# Shaping an antibody against a DUF305 protein

The target is a DUF305 domain-containing protein from Alphaproteobacteria. Its binding site spans neighboring helices and a connecting loop.

Target sequence: MRSRMTLLMAIGLSVSTAAIAQTDGFASAMDAAMTRMHGAMMTGYSNDPDRDFARMMIPHHQGAIDMAEIELRYGKDERLRRLAQGIIVEQRQEIAVMQGILSEGGALPRHTGPTATGHPHHGDRS

Starting antibody Fv: VH: EVKLVESGPELKKPGETVKISCKASGFTLTDYNMNWVKQAPGKGLKWMGWINTYIGELTYADDFKGRFAFSLETSASTAYLQINNLKNEDTATYFCARGDYKDGGMDYWGQGTTLTVSS VL: DIVMTQAPATLSVTPGDRVSLSCRASQSVNKKLYWYQQKSHESPRLLLKYASEPESGIPSRFSGSGSGSDFTLTINSVEPEDVGMYYCQNLYLLPHTFGGGTKLEIK

Predicted structure:
């Protein structure tokens, strides 16, 4: 009785504010994510296709992560939400791989302390 | 209003370090690439490189690999250029400029920071 | 690295003249060629994108043409306020090299 009225008032206030922001915000957030991803991918070509691939795919993957996070913010289908969570995890790992490869090929500036922690398999993500 | 405001003029000696700031206002820093451009006295524009602010990735032109470091402080909407072990040839005006993600053009520029390196 | 060559180095003109500034790339930059104007004691200003697309607020007397490796900036009727340096920049290849610039002056 008192908890239902408090819950309805809190839910009503939070849901109304969030719902209004979410219904207009999803398309805007997706458009912004697409724009950032595209711009970050269009950095220019070098004479090294492997490095160009990695340099372009890192922002492509970050864009997919951002869109998956937008799905988790606005989406209601649990199957798509689980897929979005999988996208985030897997593409973060692929980004880390590509960043590591790019840092090996760079003469200067060298990434301070890259791979000093070594193997990510040992459960240490720090 | 979109603005990029750089730190004031610097007078340095060889071997010293300088850190130039570029404070952004009127836009979200992480929505644009941040370029650095060098102009030596009486000379043309030389692209130094950029920060991809979306993913935090740095690109340096070959002449600027080594003593030059770009960085971001997103919470302060500020980009930085640090130059270590200063040399006389580092005497120049240094511009920050945002790169529009839509087309890549540098549509807004800082006012420039004049650096003089002399013995 | 790609070389961007601008010609002439200096162009002395009379107000009202139609002038053309050349930018040549040592390798194709497709259409990702950008033009900037730098007036005395000022920061550069973006004039043209993709070789020919004017930036917002740029006077219609400024136009661009070219693709691949040969590009032209045209000022249809030069005004005294157009005095300054003009730079082209490649955004197709890394590094994003600028040309050496063309100085426009009124005689």
């Amino acid at each position: 009785m008192r908890s239902r009225m408090t819950l309805l008032m809190a839910i009503g206030l939070s849901v109304s504010t969030a719902a209004i922001a979410q219904t207009d915000g999803f398309a805007s957030a997706m458009d912004a994510a697409m724009t950032r991803m595209h711009g970050a991918m269009m950095t220019g070509y070098s004479n090294d296709p492997d490095r160009d691939f990695a340099r372009m795919m890192i922002p492509h993957h970050q864009g997919a992560i951002d869109m998956a996070e937008i799905e988790l913010r606005y989406g209601k289908d649990e199957r798509l939400r689980r897929l979005a969570q999988g996208i985030i995890v897997e593409q973060r790992q692929e980004i880390a791989v590509m960043q590591g490869i790019l840092s090996e090929g760079g003469a200067l500036p060298r990434h301070t302390g890259p791979t000093a922690t070594g193997h990510p398999h040992h459960g240490d993500r720090s | 209003e979109v603005k990029l405001v750089e730190s004031g003029p610097e007078l340095k000696k060889p071997g010293e370090t300088v850190k130039i700031s570029c404070k952004a206002s009127g836009f979200t820093l992480t929505d644009y690439n941040m370029n650095w451009v060098k102009q030596a006295p009486g000379k043309g524009l030389k692209w130094m490189g950029w920060i991809n602010t979306y993913i935090g990735e740095l690109t340096y032109a070959d002449d600027f690999k080594g003593r030059f470091a770009f960085s971001l402080e997103t919470s302060a909407s500020t980009a930085y250029l640090q130059i270590n072990n200063l040399k006389n040839e580092d005497t120049a005006t240094y511009f920050c400029a945002r790169g529009d993600y839509k087309d890549g053009g540098m549509d807004y520029w800082g006012q420039g920071t004049t650096l003089t390196v002399s013995s | 690295d790609i070389v961007m060559t601008q010609a002439p180095a200096t162009l002395s003109v009379t107000p009202g003249d139609r002038v053309s500034l050349s930018c040549r790339a040592s390798q194709s930059v497709n259409k990702k060629l950008y033009w900037y104007q730098q007036k005395s004691h000022e920061s550069p200003r973006l004039l043209l994108k993709y070789a020919s697309e004017p930036e917002s607020g740029i006077p219609s007397r400024f136009s661009g043409s070219g693709s691949g490796s040969d590009f032209t900036l045209t000022i249809n009727s030069v005004e005294p306020e157009d005095v300054g340096m003009y730079y082209c920049q490649n955004l197709y290849l890394l590094p994003h090299t600028f040309g050496g610039g063309t100085k426009l002056e009124i005689k």

Every structure here is modeled, and every verdict on binding is a prediction from those models, not a measurement. Antibody residues are marked VH or VL and numbered sequentially along each chain; unmarked residues are the target's. Each step begins from the parent, the best design so far.

## VH D31W/I55V

VH Asp31 forms a salt bridge with Arg36, while VH Ile55 rests against Ile58, Pro59 and Gln62. What do tryptophan and valine do in their places?

The pair is computed to be strongly favorable and becomes the parent. VH Trp31 lies against Ala32 and Arg36, VH Val55 keeps all three neighbors, and VH Thr30 gains hydrogen bonds to Arg36. The broad ring may repay the lost salt bridge, though neither change is tested alone.

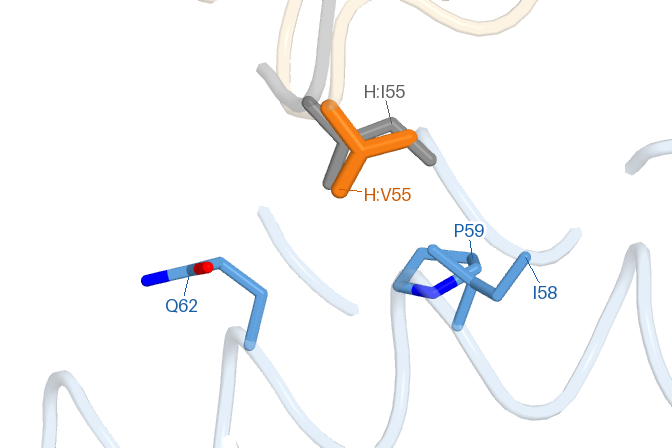
VH I55V, with the old side chain gray, the new one orange, and target Ile58, Pro59 and Gln62 blue. Each close-up shows one of several predicted models, with close polar atoms joined by dashes; only those that persist from model to model count as bonds in the text.

## VH N52L

VH Asn52 touches Ala40 and hydrogen-bonds to its backbone. How does nonpolar leucine compare?

It is computed to be about neutral, so the parent stays. Leucine still touches Ala40, and elsewhere one hydrogen bond is gained and another lost. The asparagine's bond appears dispensable.

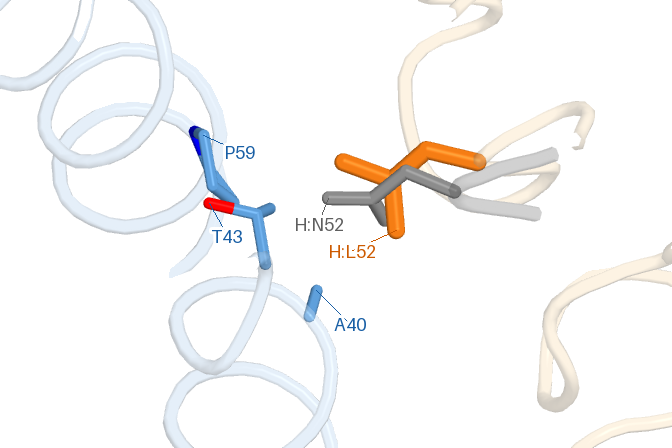
VH N52L beside Ala40, Thr43 and Pro59.

## VH Y101V and VL Y92R/L93K/L94F

VH Tyr101 contacts Thr35, VL Tyr92 and VL Leu93 lean on Tyr45, and VL Leu94 meets Gly44 and Arg55. What if all four change?

The result is computed to be strongly unfavorable. The backbone hydrogen bonds from VL 92 and VL 94 to Tyr45 survive, but VL Phe94 loses Arg55, and VH packing on Gln62 and Asp66 thins. The altered loop may pull the heavy chain out of position.

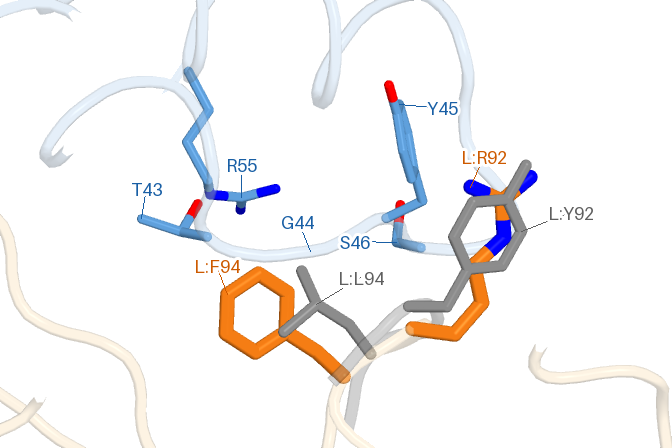
VL Y92R/L94F near Gly44, Tyr45 and Arg55.

## VH V55I/D103N and VL Y92L/L94M

VH Val55 touches Ile58, Pro59 and Gln62, VH Asp103 grazes Met42, and the two VL residues hold Tyr45. How do these replacements fare?

Together they are computed to be highly unfavorable. VH Ile55 misses Gln62 and VL Met94 misses Arg55, although the backbone bonds remain. Either packing loss could contribute.

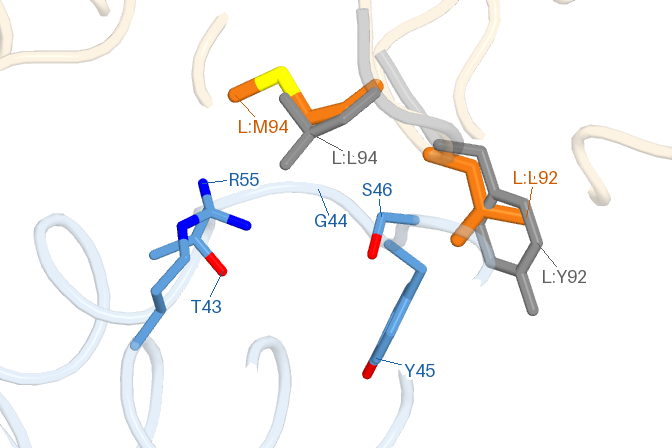
VL Y92L/L94M near Gly44, Tyr45 and Arg55.

## VH W31D and VL H96L

VH Trp31 covers Ala32 and Arg36, while VL His96 only brushes Thr43 and Gly44. What happens when aspartate returns and leucine replaces the histidine?

This step is computed to be unfavorable. The Arg36 salt bridge reappears, but the Ala32 contact and a VH Thr30 hydrogen bond go, and VL Leu96 finds no lasting partner. That fits a preference for tryptophan at VH 31 without isolating it.

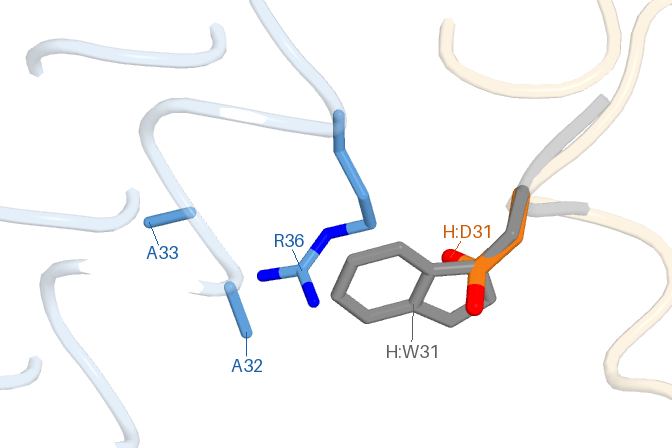
VH W31D beside Ala32, Ala33 and Arg36.

## VL Y50F/L94T

VL Tyr50 skims Met42, and VL Leu94 sits against Gly44 and Arg55. What comes of removing a hydroxyl at one position and adding one at the other?

The exchange is computed to be unfavorable. VL Phe50 makes no stable contact, while VL Thr94 trades packing for hydrogen bonds to the Thr43 and Gly44 backbone. Such bonds compete with water and may not repay the lost packing.

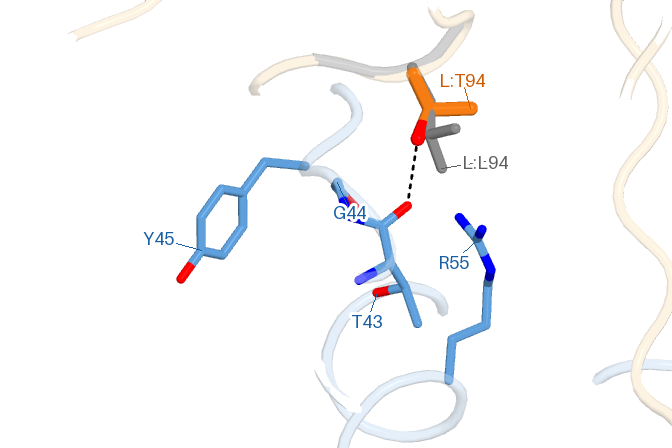
VL L94T near Thr43, Gly44 and Arg55, with the old binder laid onto the new pose.

## VH T30W and VL K32M

VH Thr30 hydrogen-bonds to Arg36 through both backbone and side chain, and VL Lys32 contacts Met42. Do more hydrophobic residues suit these places?

They are computed to be unfavorable as a pair. VL Met32 still meets Met42, but VH Trp30 rests on Arg36 with neither hydrogen bond, which is the likelier cost.

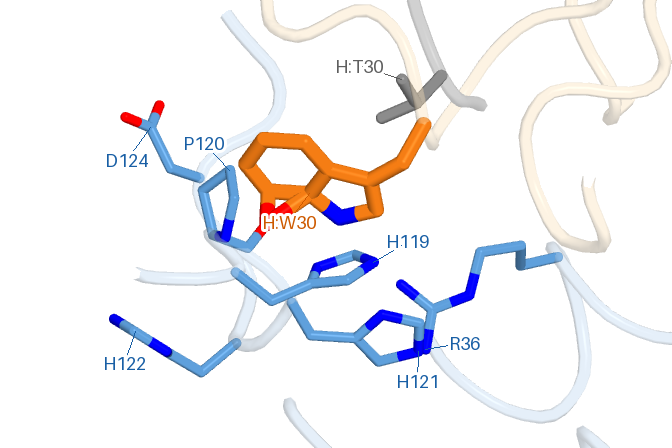
VH T30W near Arg36, His119 and His121.

## VH V55S and VL Y92S

VH Val55 nestles against Ile58, Pro59 and Gln62, and VL Tyr92 against Tyr45. What does serine do at both?

The outcome is computed to be strongly unfavorable. VH Ser55 loses steady contact, VL Ser92 scarcely reaches Tyr45 and drops its backbone bond, and VH Thr30 loses its bonds to Arg36. Despite gains elsewhere, serine seems too small and polar for one or both patches.

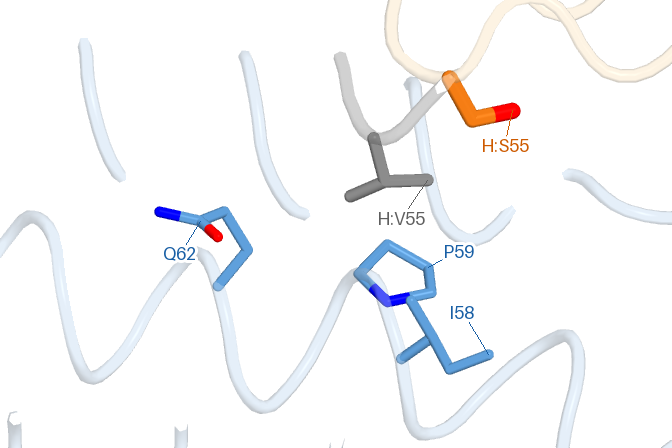
VH V55S beside Ile58, Pro59 and Gln62.

## VH Y54K

VH Tyr54 lies between helices, touching Arg36, Ala40 and Pro59 and hydrogen-bonding to Asp66 and the backbone of Gln62 and Gly63. With an acid nearby, how does lysine fare?

It is computed to be highly unfavorable. The antibody adopts a different pose, in which VH Lys54 touches only Ala40. The tyrosine probably anchors the whole arrangement.

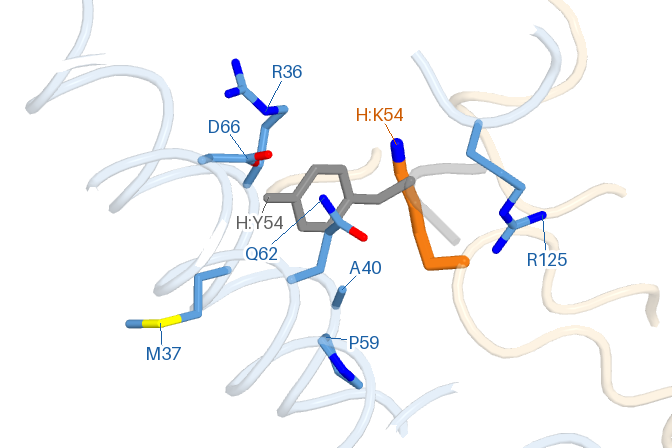
VH Y54K with Arg36, Ala40, Gln62 and Asp66.

## VH Y101T

VH Tyr101 rests on Thr35. What if its ring gives way to a short, branched side chain?

Threonine is computed to be favorable and is carried forward. It lightly brushes Thr35, His38, Gly39 and Met42. These contacts do not explain the gain, though less bulk may let the interface settle.

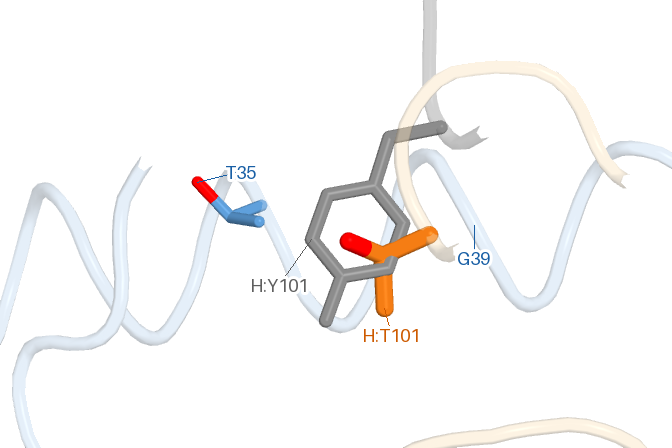
VH Y101T beside Thr35 and Gly39.

## VH Y32L and VL Y92A/L93F/L94Y

VH Tyr32 has no stable target contact, while the three VL residues cover Gly44, Tyr45 and Arg55. What follows from relocating the aromatic rings?

The combination is computed to be strongly unfavorable. VH Leu32 remains unengaged, VL Phe93 meets Tyr45, and VL Tyr94 adds hydrogen bonds to Thr43. VL Ala92 keeps its backbone bond but no longer packs against Tyr45, a loss that may outweigh the additions.

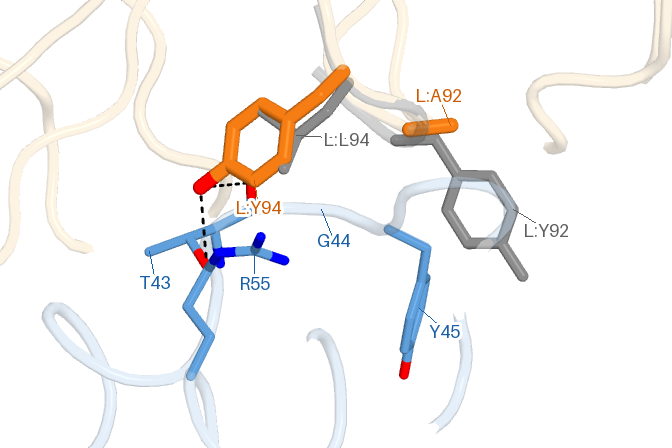
VL Y92A/L94Y near Thr43, Tyr45 and Arg55.

## VH T30W/W31N/E57I/K102A

VH Thr30 and VH Trp31 hold Arg36. VH Glu57 grazes Ile58, Gln99 and Leu102, and VH Lys102 skims His38 and Met42. Where does replacing all four lead?

This set is computed to be highly unfavorable. VH Ile57 settles against Ile58, but VH Trp30 disengages, VH Asn31 touches only Arg36, and VH Tyr54 loses its bond to Gln62. Loosening around Arg36 may spread to that anchor.

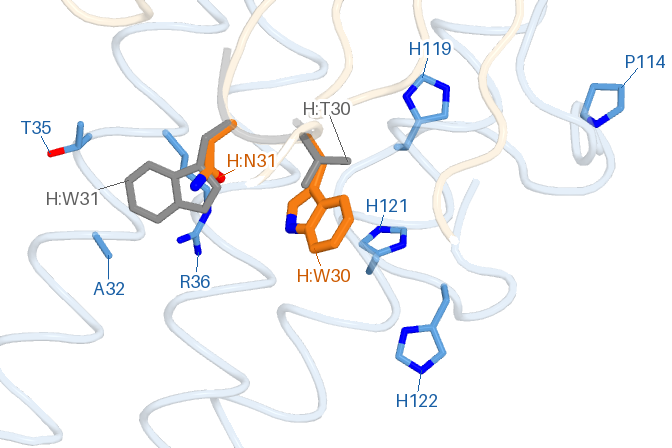
VH T30W/W31N near Ala32, Thr35 and Arg36.

## VH N52L/E57L/L58D/T59H

VH Asn52 bonds to the Ala40 backbone. The others make glancing contacts: VH Glu57 with Ile58, Gln99 and Leu102, VH Leu58 with Pro109 and His111, and VH Thr59 with Arg55. What does reworking this stretch of CDR-H2 bring?

It is computed to be favorable, giving a new parent. VH Leu52 meets Thr43, VH Leu57 lies against Arg55 and Leu102, and VH Asn33 and VH Trp50 gain bonds to the target backbone, although VH Thr30 loses its bonds. Since VH N52L alone is about neutral on an earlier parent, VH Leu57 is a plausible but unproven contributor.

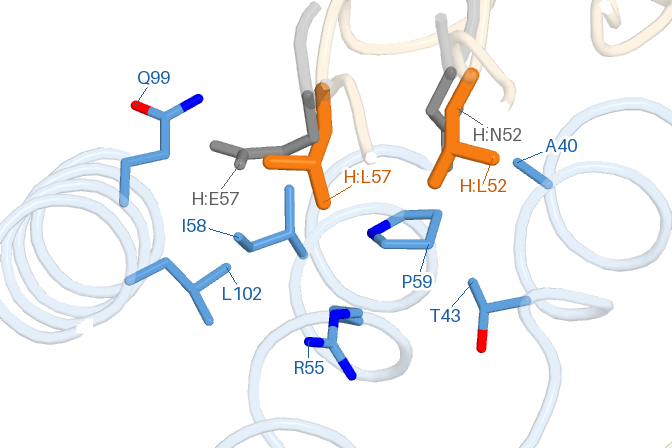
VH N52L/E57L with Ala40, Thr43, Arg55 and Leu102.

## VH Y54K on the current parent

VH Tyr54 now touches Met37 instead of Pro59 and retains its hydrogen bonds. Does lysine behave differently in this setting?

Again it is computed to be strongly unfavorable. VH Lys54 forms a salt bridge with Asp66 but sits near the positive Arg36. One charge pair apparently cannot replace the ring's packing and the tyrosine's hydrogen bonds.

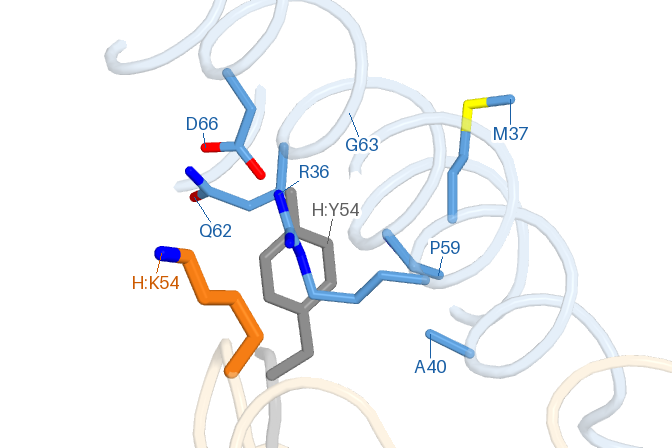
VH Y54K among Arg36, Met37, Gln62 and Asp66.

## VH T30A/D103N and VL Y92V/L93V

VH Thr30 now merely brushes Arg36, as VH Asp103 does Met42, while both VL residues press on Tyr45. What comes of three smaller side chains and one less charge?

The step is computed to be unfavorable. VH Ala30 loses touch, VL Val92 keeps only its backbone bond, and VL Val93 hardly reaches Tyr45. Thinner cover of that ring may be responsible, even though VL Leu94 now packs against it.

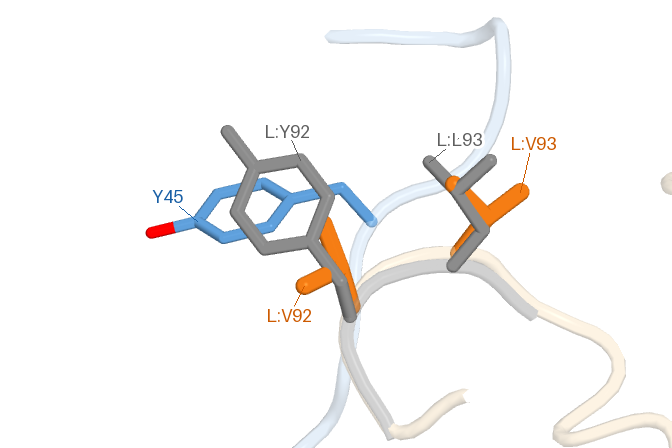
VL Y92V/L93V beside Tyr45.

## VH Y54V/L57Q

VH Tyr54 bridges the helices bearing Arg36 and Asp66, and VH Leu57 contacts Arg55 and Leu102. How do valine and glutamine compare?

They are computed to be highly unfavorable. VH Val54 touches only Arg36, while VH Gln57 meets Ile58 and hydrogen-bonds to Gln99. Given both lysine results, losing the tyrosine is probably the main cost.

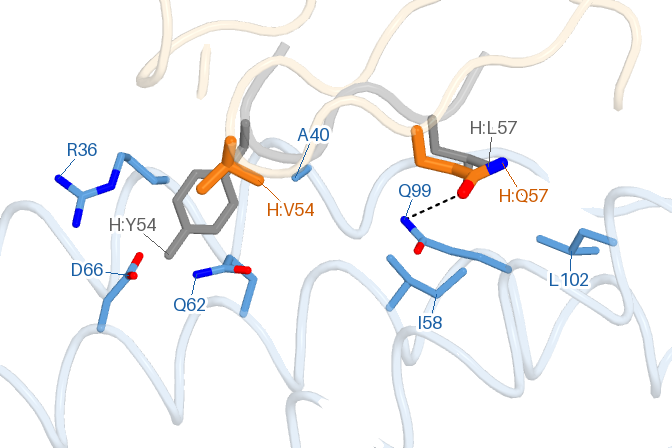
VH Y54V/L57Q with Arg36, Ile58, Asp66 and Gln99.

## What this target wants

The best design carries VH D31W/N52L/I55V/E57L/L58D/T59H/Y101T with VL unchanged. It is computed to be strongly favorable relative to the start, and its interface is predicted with confidence.

Final sequence: VH: EVKLVESGPELKKPGETVKISCKASGFTLTWYNMNWVKQAPGKGLKWMGWILTYVGLDHYADDFKGRFAFSLETSASTAYLQINNLKNEDTATYFCARGDTKDGGMDYWGQGTTLTVSS VL: DIVMTQAPATLSVTPGDRVSLSCRASQSVNKKLYWYQQKSHESPRLLLKYASEPESGIPSRFSGSGSGSDFTLTINSVEPEDVGMYYCQNLYLLPHTFGGGTKLEIK

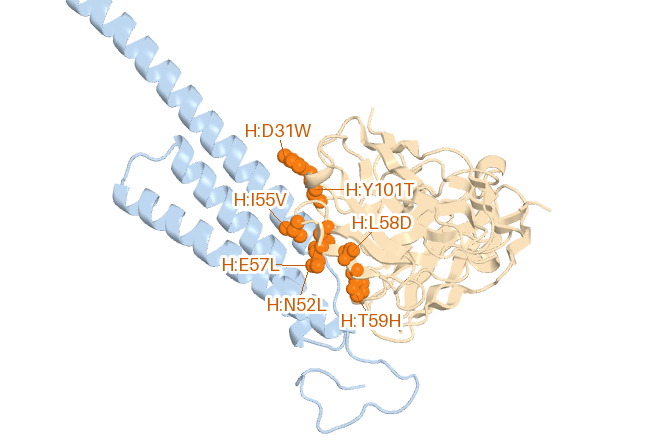
The final complex, with the target pale blue, the binder pale orange, and side chains that differ from the start as orange spheres.

Most clearly, the predictions favor tyrosine at VH 54, packed between helices and hydrogen-bonded to Gln62, Gly63 and Asp66. They also prefer compact threonine to tyrosine at VH 101.

From combined changes, and so less certainly, they favor a broad aromatic at VH 31 over Ala32 and Arg36, valine at VH 55 against Ile58, Pro59 and Gln62, and leucine at VH 57 against Arg55 and Leu102. Along the target loop, where VH Trp50 meets Thr43, they favor keeping VL Tyr92, VL Leu93 and VL Leu94, which together combine packing with backbone bonds to Tyr45.

The predictions argue against designs that replace VH Tyr54, shrink VL Tyr92, swap out VL Leu94, or put tryptophan at VH 30 or serine at VH 55. On this surface, an added hydrogen bond or salt bridge is not expected to make up for lost packing.